# Mutations in a minibinder against TD and POZ domain-containing protein 3

The starting design was an 82-residue helical minibinder set against a largely helical surface of TD and POZ domain-containing protein 3 from *Caerostris darwini*. All structures and binding effects described here, however plausible, were computed rather than measured.

Target (possibly a single domain): MKDKLNKCLEVCDVDTDTLERMIKYMYCDVVEDIGWKDACLLYVAAHTYAIYSLKQKCSMILRESCCLSNVCEIIKHAYNYEDEYLKTFTKQYITGHYREIKEANEWKLLVAAKEKLVLDIVVPLLNTHI

Starting design: MEEFEEKLKELLEEIKEASKTDAKKAYKYLKKFARTILKFLDYVDENPGLDEEEVKRYRKLFIALGQQANKTIDEMIARLAQ

Structure prediction before any mutation:
């Protein structure tokens, strides 16, 4: 019960645009074209309210928008919100582009802060780095 | 490449021991473990004259050590979640 109340308080901090997008999805089954940062906000809201079909749509938007500059942030969302498909996709993206990613500040910060996540990437990287 | 193997084995033992009572310490050693694998990958890239079969053998060994580290941390997390 306290955990549910705390979630309600956290959702009250959802910005107006994200709330409108969530409501529009619930009534109209539509998500308009949005950037990856707005998709992250909507993804978090969808997870919080247990609207899993919306979460999956946001996950697809994040996969389609994935690039060198945002993959380290997207993979953190995948881990924070236990999205197995997004985890697999972003790990494959990082291993496939490791030469470019290893030089990015976002990767260096990830290595410093997210030990388990990084190990989950590094072990498969050993297998593909032949 | 023996230096990487010795370091990873040492770190794995520290992770196993720390995971029993000190999660923060276990994560500290895990960070060093992951960084050591990353250094190995750089070493291989920087030294193309290395024996390919020897590199393959170490890659297989380090995958196994990494899987053990992952399992140890997953078991620690499961215990803490109870």
């Amino acid at each position: 019960m306290k955990d549910k109340l705390n979630k309600c308080l956290e959702v009250c901090d959802v910005d107006t645009d994200t709330l409108e997008r969530m409501i529009k999805y619930m009534y109209c089954d539509v998500v308009e074209d949005i950037g990856w940062k707005d998709a992250c906000l909507l993804y978090v809201a969808a997870h919080t309210y247990a609207i899993y079909s919306l979460k999956q749509k946001c996950s697809m938007i994040l996969r389609e928008s994935c690039c060198l500059s945002n993959v380290c942030e997207i993979i953190k969302h995948a881990y924070n919100y236990e999205d197995e498909y997004l985890k697999t996709f972003t790990k494959q993206y990082i291993t496939g582009h490791y030469r470019e990613i290893k030089e990015a500040n976002e990767w260096k910060l990830l290595v410093a802060a997210k030990e388990k996540l990084v190990l989950d990437i590094v072990v498969p990287l050993l297998n593909t780095h032949i | 490449m023996e230096e990487f193997e010795e370091k990873l084995k040492e770190l794995l033992e520290e992770i196993k021991e720390a995971s029993k009572t000190d999660a923060k310490k276990a994560y500290k050693y895990l960070k060093k473990f992951a960084r050591t694998i990353l250094k190995f990958l750089d070493y291989v890239d920087e030294n193309p004259g290395l024996d390919e079969e020897e590199v393959k053998r170490y890659r297989k060994l380090f995958i196994a050590l990494g899987q053990q580290a992952n399992k140890t941390i997953d078991e620690m997390i499961a215990r803490l979640a109870q």

The binder made contact through its second and third helices. Its Leu30, Phe33, Ile37, Leu38, Phe40, Leu41, Phe62 and Ile63 covered a hydrophobic strip formed by target Trp107, Val111, Leu119, Val122, Leu125 and Leu126. At the edges, binder Asp42 and Asp74 formed salt bridges with target Lys102 and Lys116, respectively. Each mutant was built from, and compared with, the best design so far, the incumbent.

## 1. L30Q and A34M

Binder Leu30 packed against target Glu115, Lys116 and Leu119, while Ala34 grazed Val118 and Val122. Together, the mutations made the binder stick far less tightly in the prediction. Gln30 retained only Leu119. Met34 reached target Val111, Glu115, Val118 and Leu119, but binder Tyr27, Lys31 and Leu38 lost contacts. Crowding by methionine or the polarity of glutamine may have been responsible.

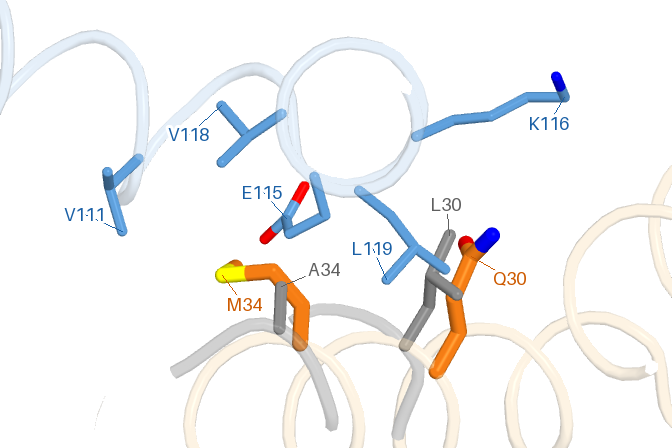
A34M and L30Q near target Val111, Glu115 and Leu119, with old side chains gray, new ones orange and target residues blue. In every panel, a dashed line is a polar contact in that particular model; the text counts only contacts that most of the models share.

## 2. R59K and N70Y

Binder Arg59 hydrogen-bonded to the backbone of target Leu126 and touched His129; Asn70 hydrogen-bonded to Lys116 and touched Leu119. The pair sharply reduced predicted binding. Lys59 bonded to the His129 backbone instead, and Tyr70 exchanged Lys116 for the Leu119 backbone and packing on Asp120. The ring may have been too bulky, although neither mutation was isolated.

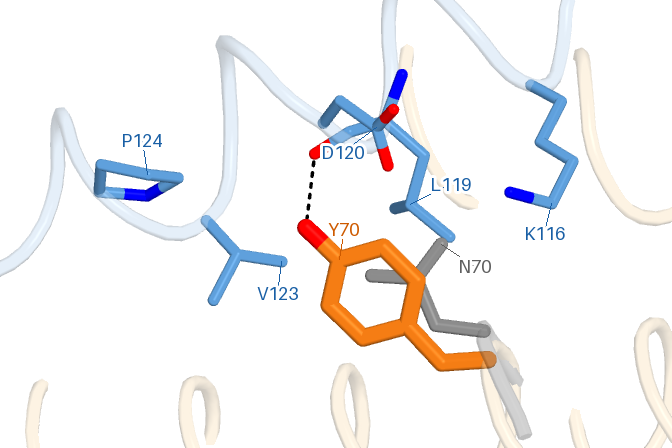
N70Y beside target Lys116, Leu119 and Asp120.

## 3. L38F and N70I

Binder Leu38 lay against target Trp107, Val111 and Val122, and Asn70 against Lys116 and Leu119. For this mutant, computed association was strongly disfavored relative to the incumbent. No reliable pose emerged. Either a rigid ring at 38 or a branched side chain at 70 could have fitted poorly.

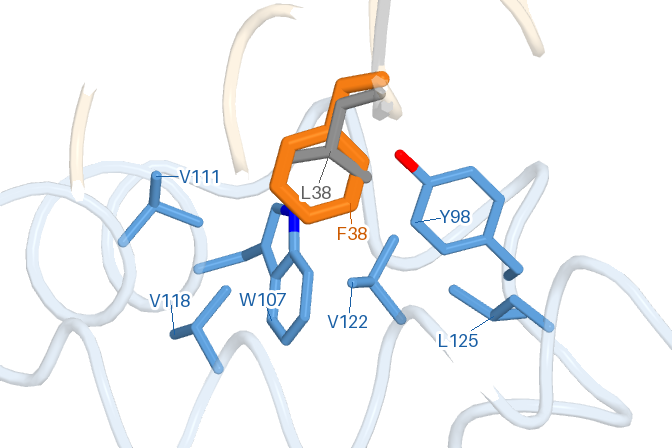
L38F among target Trp107, Val111 and Val122.

## 4. L38M

Binder Leu38, facing target Trp107, Val111 and Val122, was changed alone. With L38M, the binder was predicted to hold the target far more firmly, and this mutant became the incumbent. Met38 touched the same residues, so the contacts did not explain the gain. Its flexible, unbranched chain may have followed the hydrophobic surface more closely.

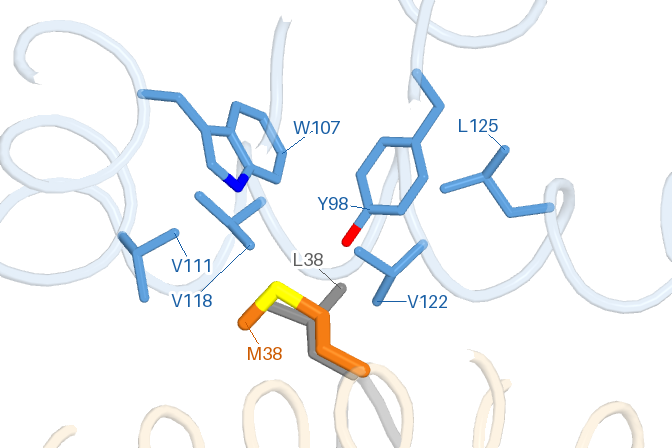
L38M among target Trp107, Val111 and Val122.

## 5. R59F

In the new incumbent, binder Arg59 bonded to the backbone of target Leu126 and His129 and packed on His129 and Ile130. In the R59F mutant, modelled recognition was poorer. Phe59 packed on these residues without hydrogen bonds, and binder Lys60 reached Ile130, but Phe40 and Phe62 both left target Leu126. The ring may have disturbed the surrounding packing.

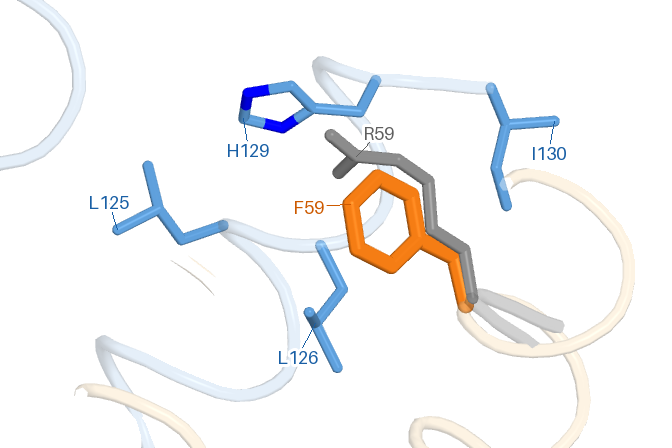
R59F near target Leu126, His129 and Ile130.

## 6. D45E

Binder Asp45 formed a salt bridge with target Arg99 in the incumbent. D45E left the binder sticking about as tightly as before, by prediction. The longer Glu45 bridged to both Arg99 and Lys102, but an extra charge pair at a watery edge probably added little. The mutation was not retained.

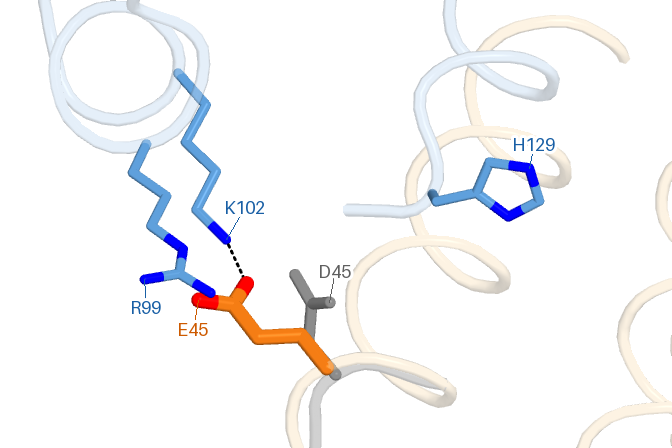
D45E beside target Arg99 and Lys102.

## 7. I37V and D42P

Binder Ile37 rested on target Val122 and Leu126, and Asp42 paired with Lys102. These mutations greatly reduced expected binding, and no dependable pose was found. Proline removes the charge and tends to break helices, while valine offers less hydrophobic surface; either could have contributed.

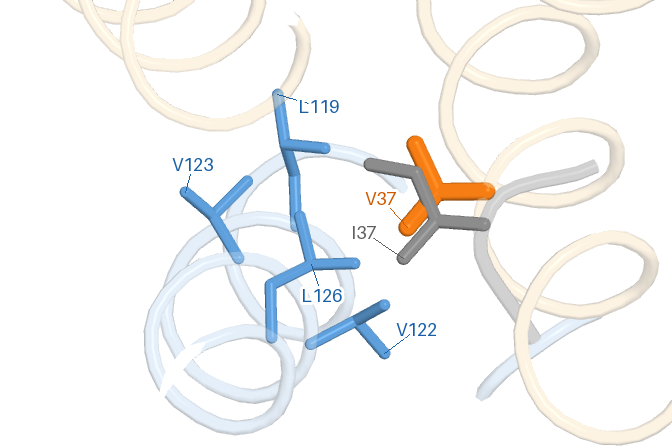
I37V near target Val122 and Leu126.

## 8. D42W and I73W

Binder Asp42 paired with target Lys102, and Ile73 packed on Lys116. For the double tryptophan mutant, predicted association was heavily disfavored. Its placement was too uncertain to assign contacts. The lost salt bridge or the bulk of either ring might have been the cause.

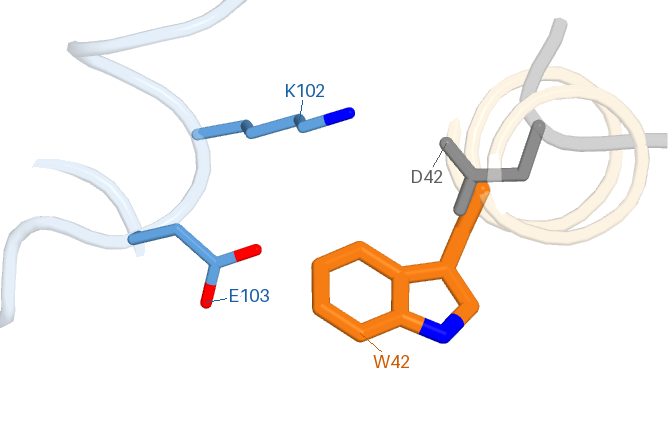
D42W beside target Lys102 and Glu103.

## 9. Y27L and N70G

Binder Tyr27 packed on target Glu115, while Asn70 bonded to Lys116 and touched Leu119. With both mutations, the modelled binder held the target more firmly, and it became the incumbent. Leu27 kept Glu115, whereas Gly70 only brushed Lys116 and Leu119. Removing a side chain may have let the helix settle closer, consistent with the poor mutants carrying tyrosine or isoleucine at 70, but neither mutation could be credited alone.

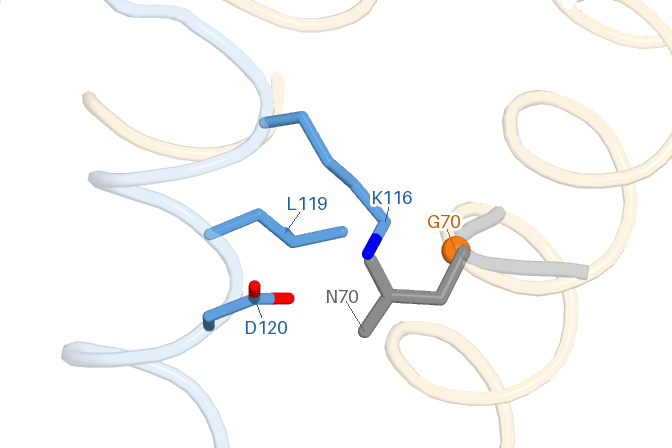
N70G near target Lys116, Leu119 and Asp120.

## 10. K31R and R59Q

Binder Lys31 bonded to the backbone of target Ala112 and packed on Ala112 and Glu115; Arg59 engaged Leu126 and His129. In this mutant, computed recognition roughly equalled that of the incumbent, which stayed. Arg31 kept lysine's contacts and added a salt bridge to Glu115, while Gln59 made only glancing contact. Binder Leu41 and Asp45 gained hydrogen bonds to target His129, and Phe62 left Leu126, so gains and losses may have cancelled.

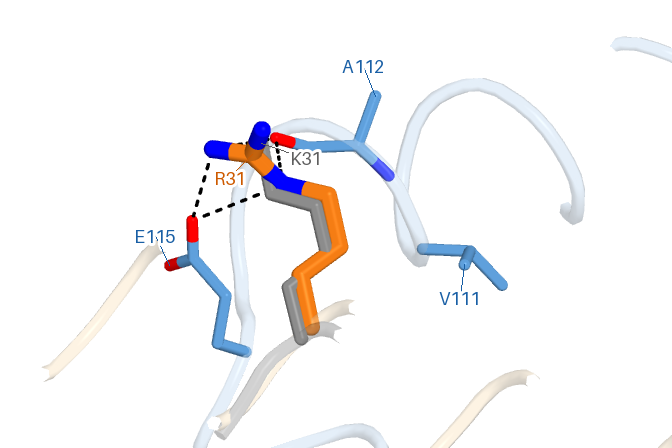
K31R beside target Ala112 and Glu115.

## 11. R59Q

Binder Arg59, bonded to the target Leu126 backbone and touching His129, was next replaced alone. R59Q made the binder stick about as before in the prediction, and was not kept. Gln59 bonded to the His129 backbone and touched Ile130; binder Asp45 again gained His129 as Phe62 lost Leu126. A positive charge at 59 appeared dispensable.

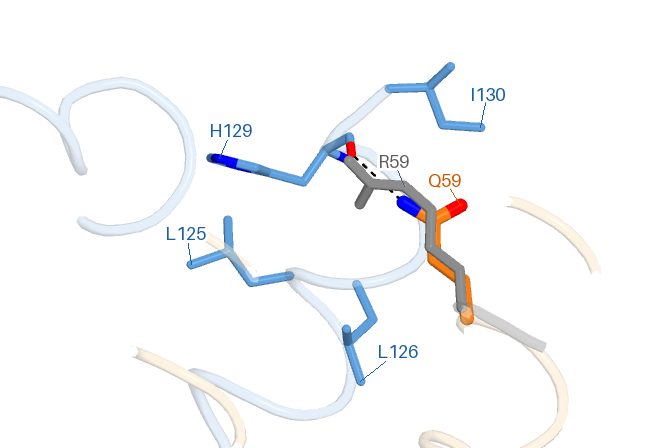
R59Q near target Leu126, His129 and Ile130.

## 12. K31L and L41H

Binder Lys31 met target Ala112 and Glu115, and Leu41 covered Leu125 and Leu126. The mutations cut predicted binding severely, leaving no trustworthy pose. Leucine cannot supply lysine's side-chain hydrogen bond, and histidine brings polarity to a hydrophobic patch, so both were plausible causes.

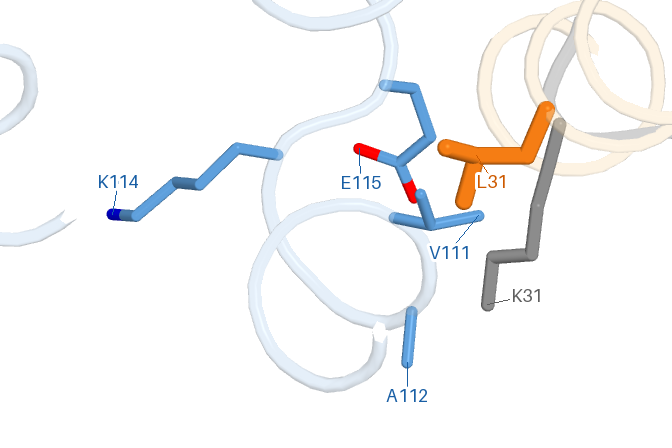
K31L, overlaid on the incumbent's pose, near target Ala112 and Glu115.

## 13. R59Q and L61A

Binder Arg59 contacted target Leu126 and His129, whereas Leu61 had no consistent partner on the target. For this mutant, expected association was on par with the incumbent, which remained. Gln59 touched Leu126 and bonded to the His129 backbone. Binder Leu41 reached target Tyr98 and, with Asp45, bonded to His129, while Phe62 lost Leu126. Ala61 stayed outside the interface, probably explaining the resemblance to R59Q alone.

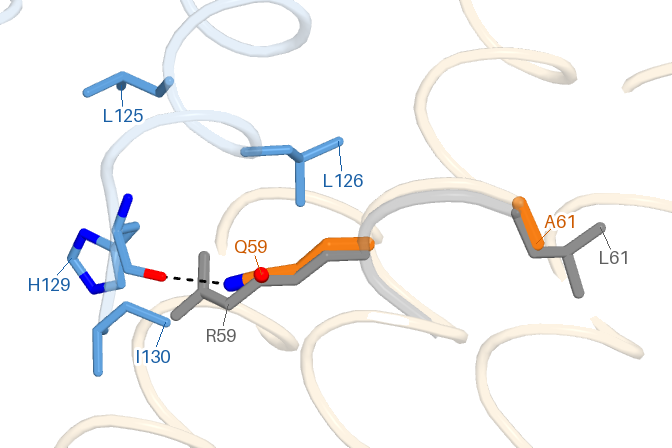
R59Q and L61A, with target Leu126, His129 and Ile130.

## 14. L27N

Binder Leu27 packed on target Glu115. With L27N, the binder was predicted to hold the target about as firmly, and leucine was kept. Asn27 made the same contact, suggesting that this position did not need a hydrophobic side chain.

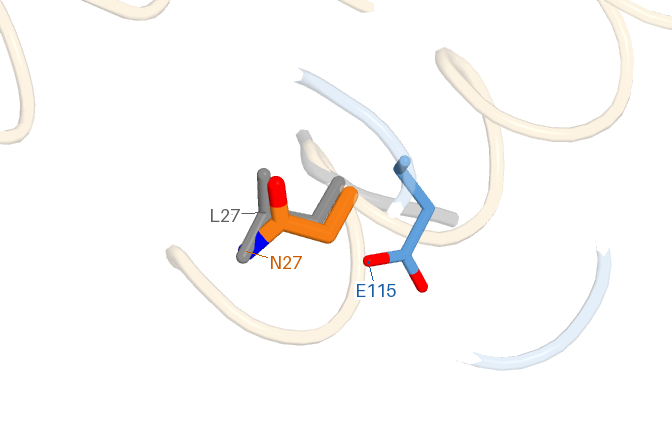
L27N beside target Glu115.

## 15. K31R

Binder Lys31, bonded to the target Ala112 backbone and lying against Glu115, was changed alone. In the K31R mutant, modelled recognition was essentially unchanged, and the incumbent stood. Arg31 preserved the bond and added a salt bridge to Glu115. Either long, basic side chain apparently sufficed.

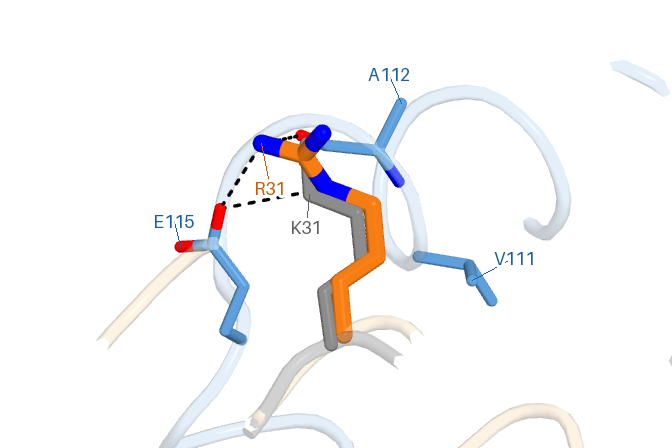
K31R near target Val111, Ala112 and Glu115.

## 16. K31V

The same binder lysine, spanning target Ala112 and Glu115, was replaced by valine. K31V made the binder stick far less tightly in the prediction and was discarded. Val31 still touched Glu115 but lost Ala112 entirely. Because arginine was tolerated, the likely cause was the missing backbone hydrogen bond, perhaps with the loss of positive charge beside Glu115.

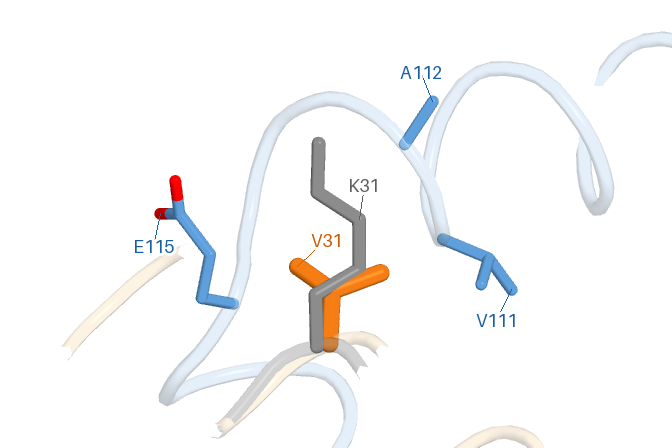
K31V near target Val111, Ala112 and Glu115.

## The final design and what the target favors

The best design was mutant 9, carrying Y27L, L38M and N70G. Its interface was modelled confidently, and its predicted binding far exceeded that of the starting design.

Final design: MEEFEEKLKELLEEIKEASKTDAKKALKYLKKFARTIMKFLDYVDENPGLDEEEVKRYRKLFIALGQQAGKTIDEMIARLAQ

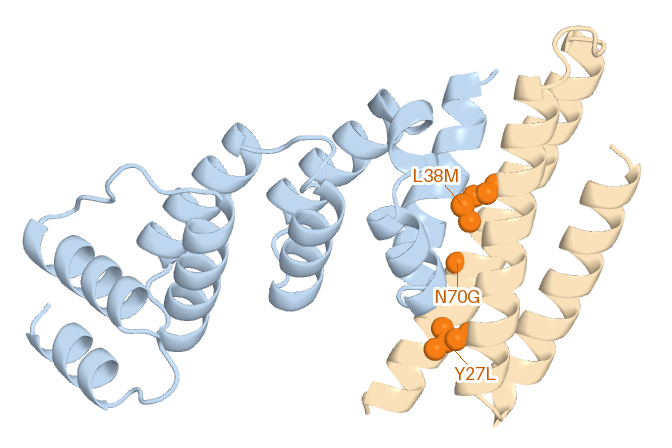
The final complex, with the target pale blue, the binder pale orange and side chains differing from the start as orange spheres.

The predictions favored hydrophobic coverage of the target's strip by binder positions 30, 33, 37, 38, 40, 41, 62 and 63. The clearest gain came from methionine at 38, against target Trp107, Val111 and Val122. They also favored lysine or arginine at 31, able to reach the target's Ala112 backbone. Acidic binder residues at 42, 45 and 74 complemented target Lys102, Arg99 and Lys116, though additional salt bridges brought no evident benefit. Glycine appeared to suit position 70, on evidence from paired mutations only. Position 27 accepted leucine or asparagine, and 59 arginine or glutamine.

The predictions argued against valine at 31 and phenylalanine at 59. Less certainly, because these changes came in pairs, they also disfavored polar residues at 30 or 41, valine at 37, proline or tryptophan at 42, a ring at 38, and added bulk at 34, 70 or 73.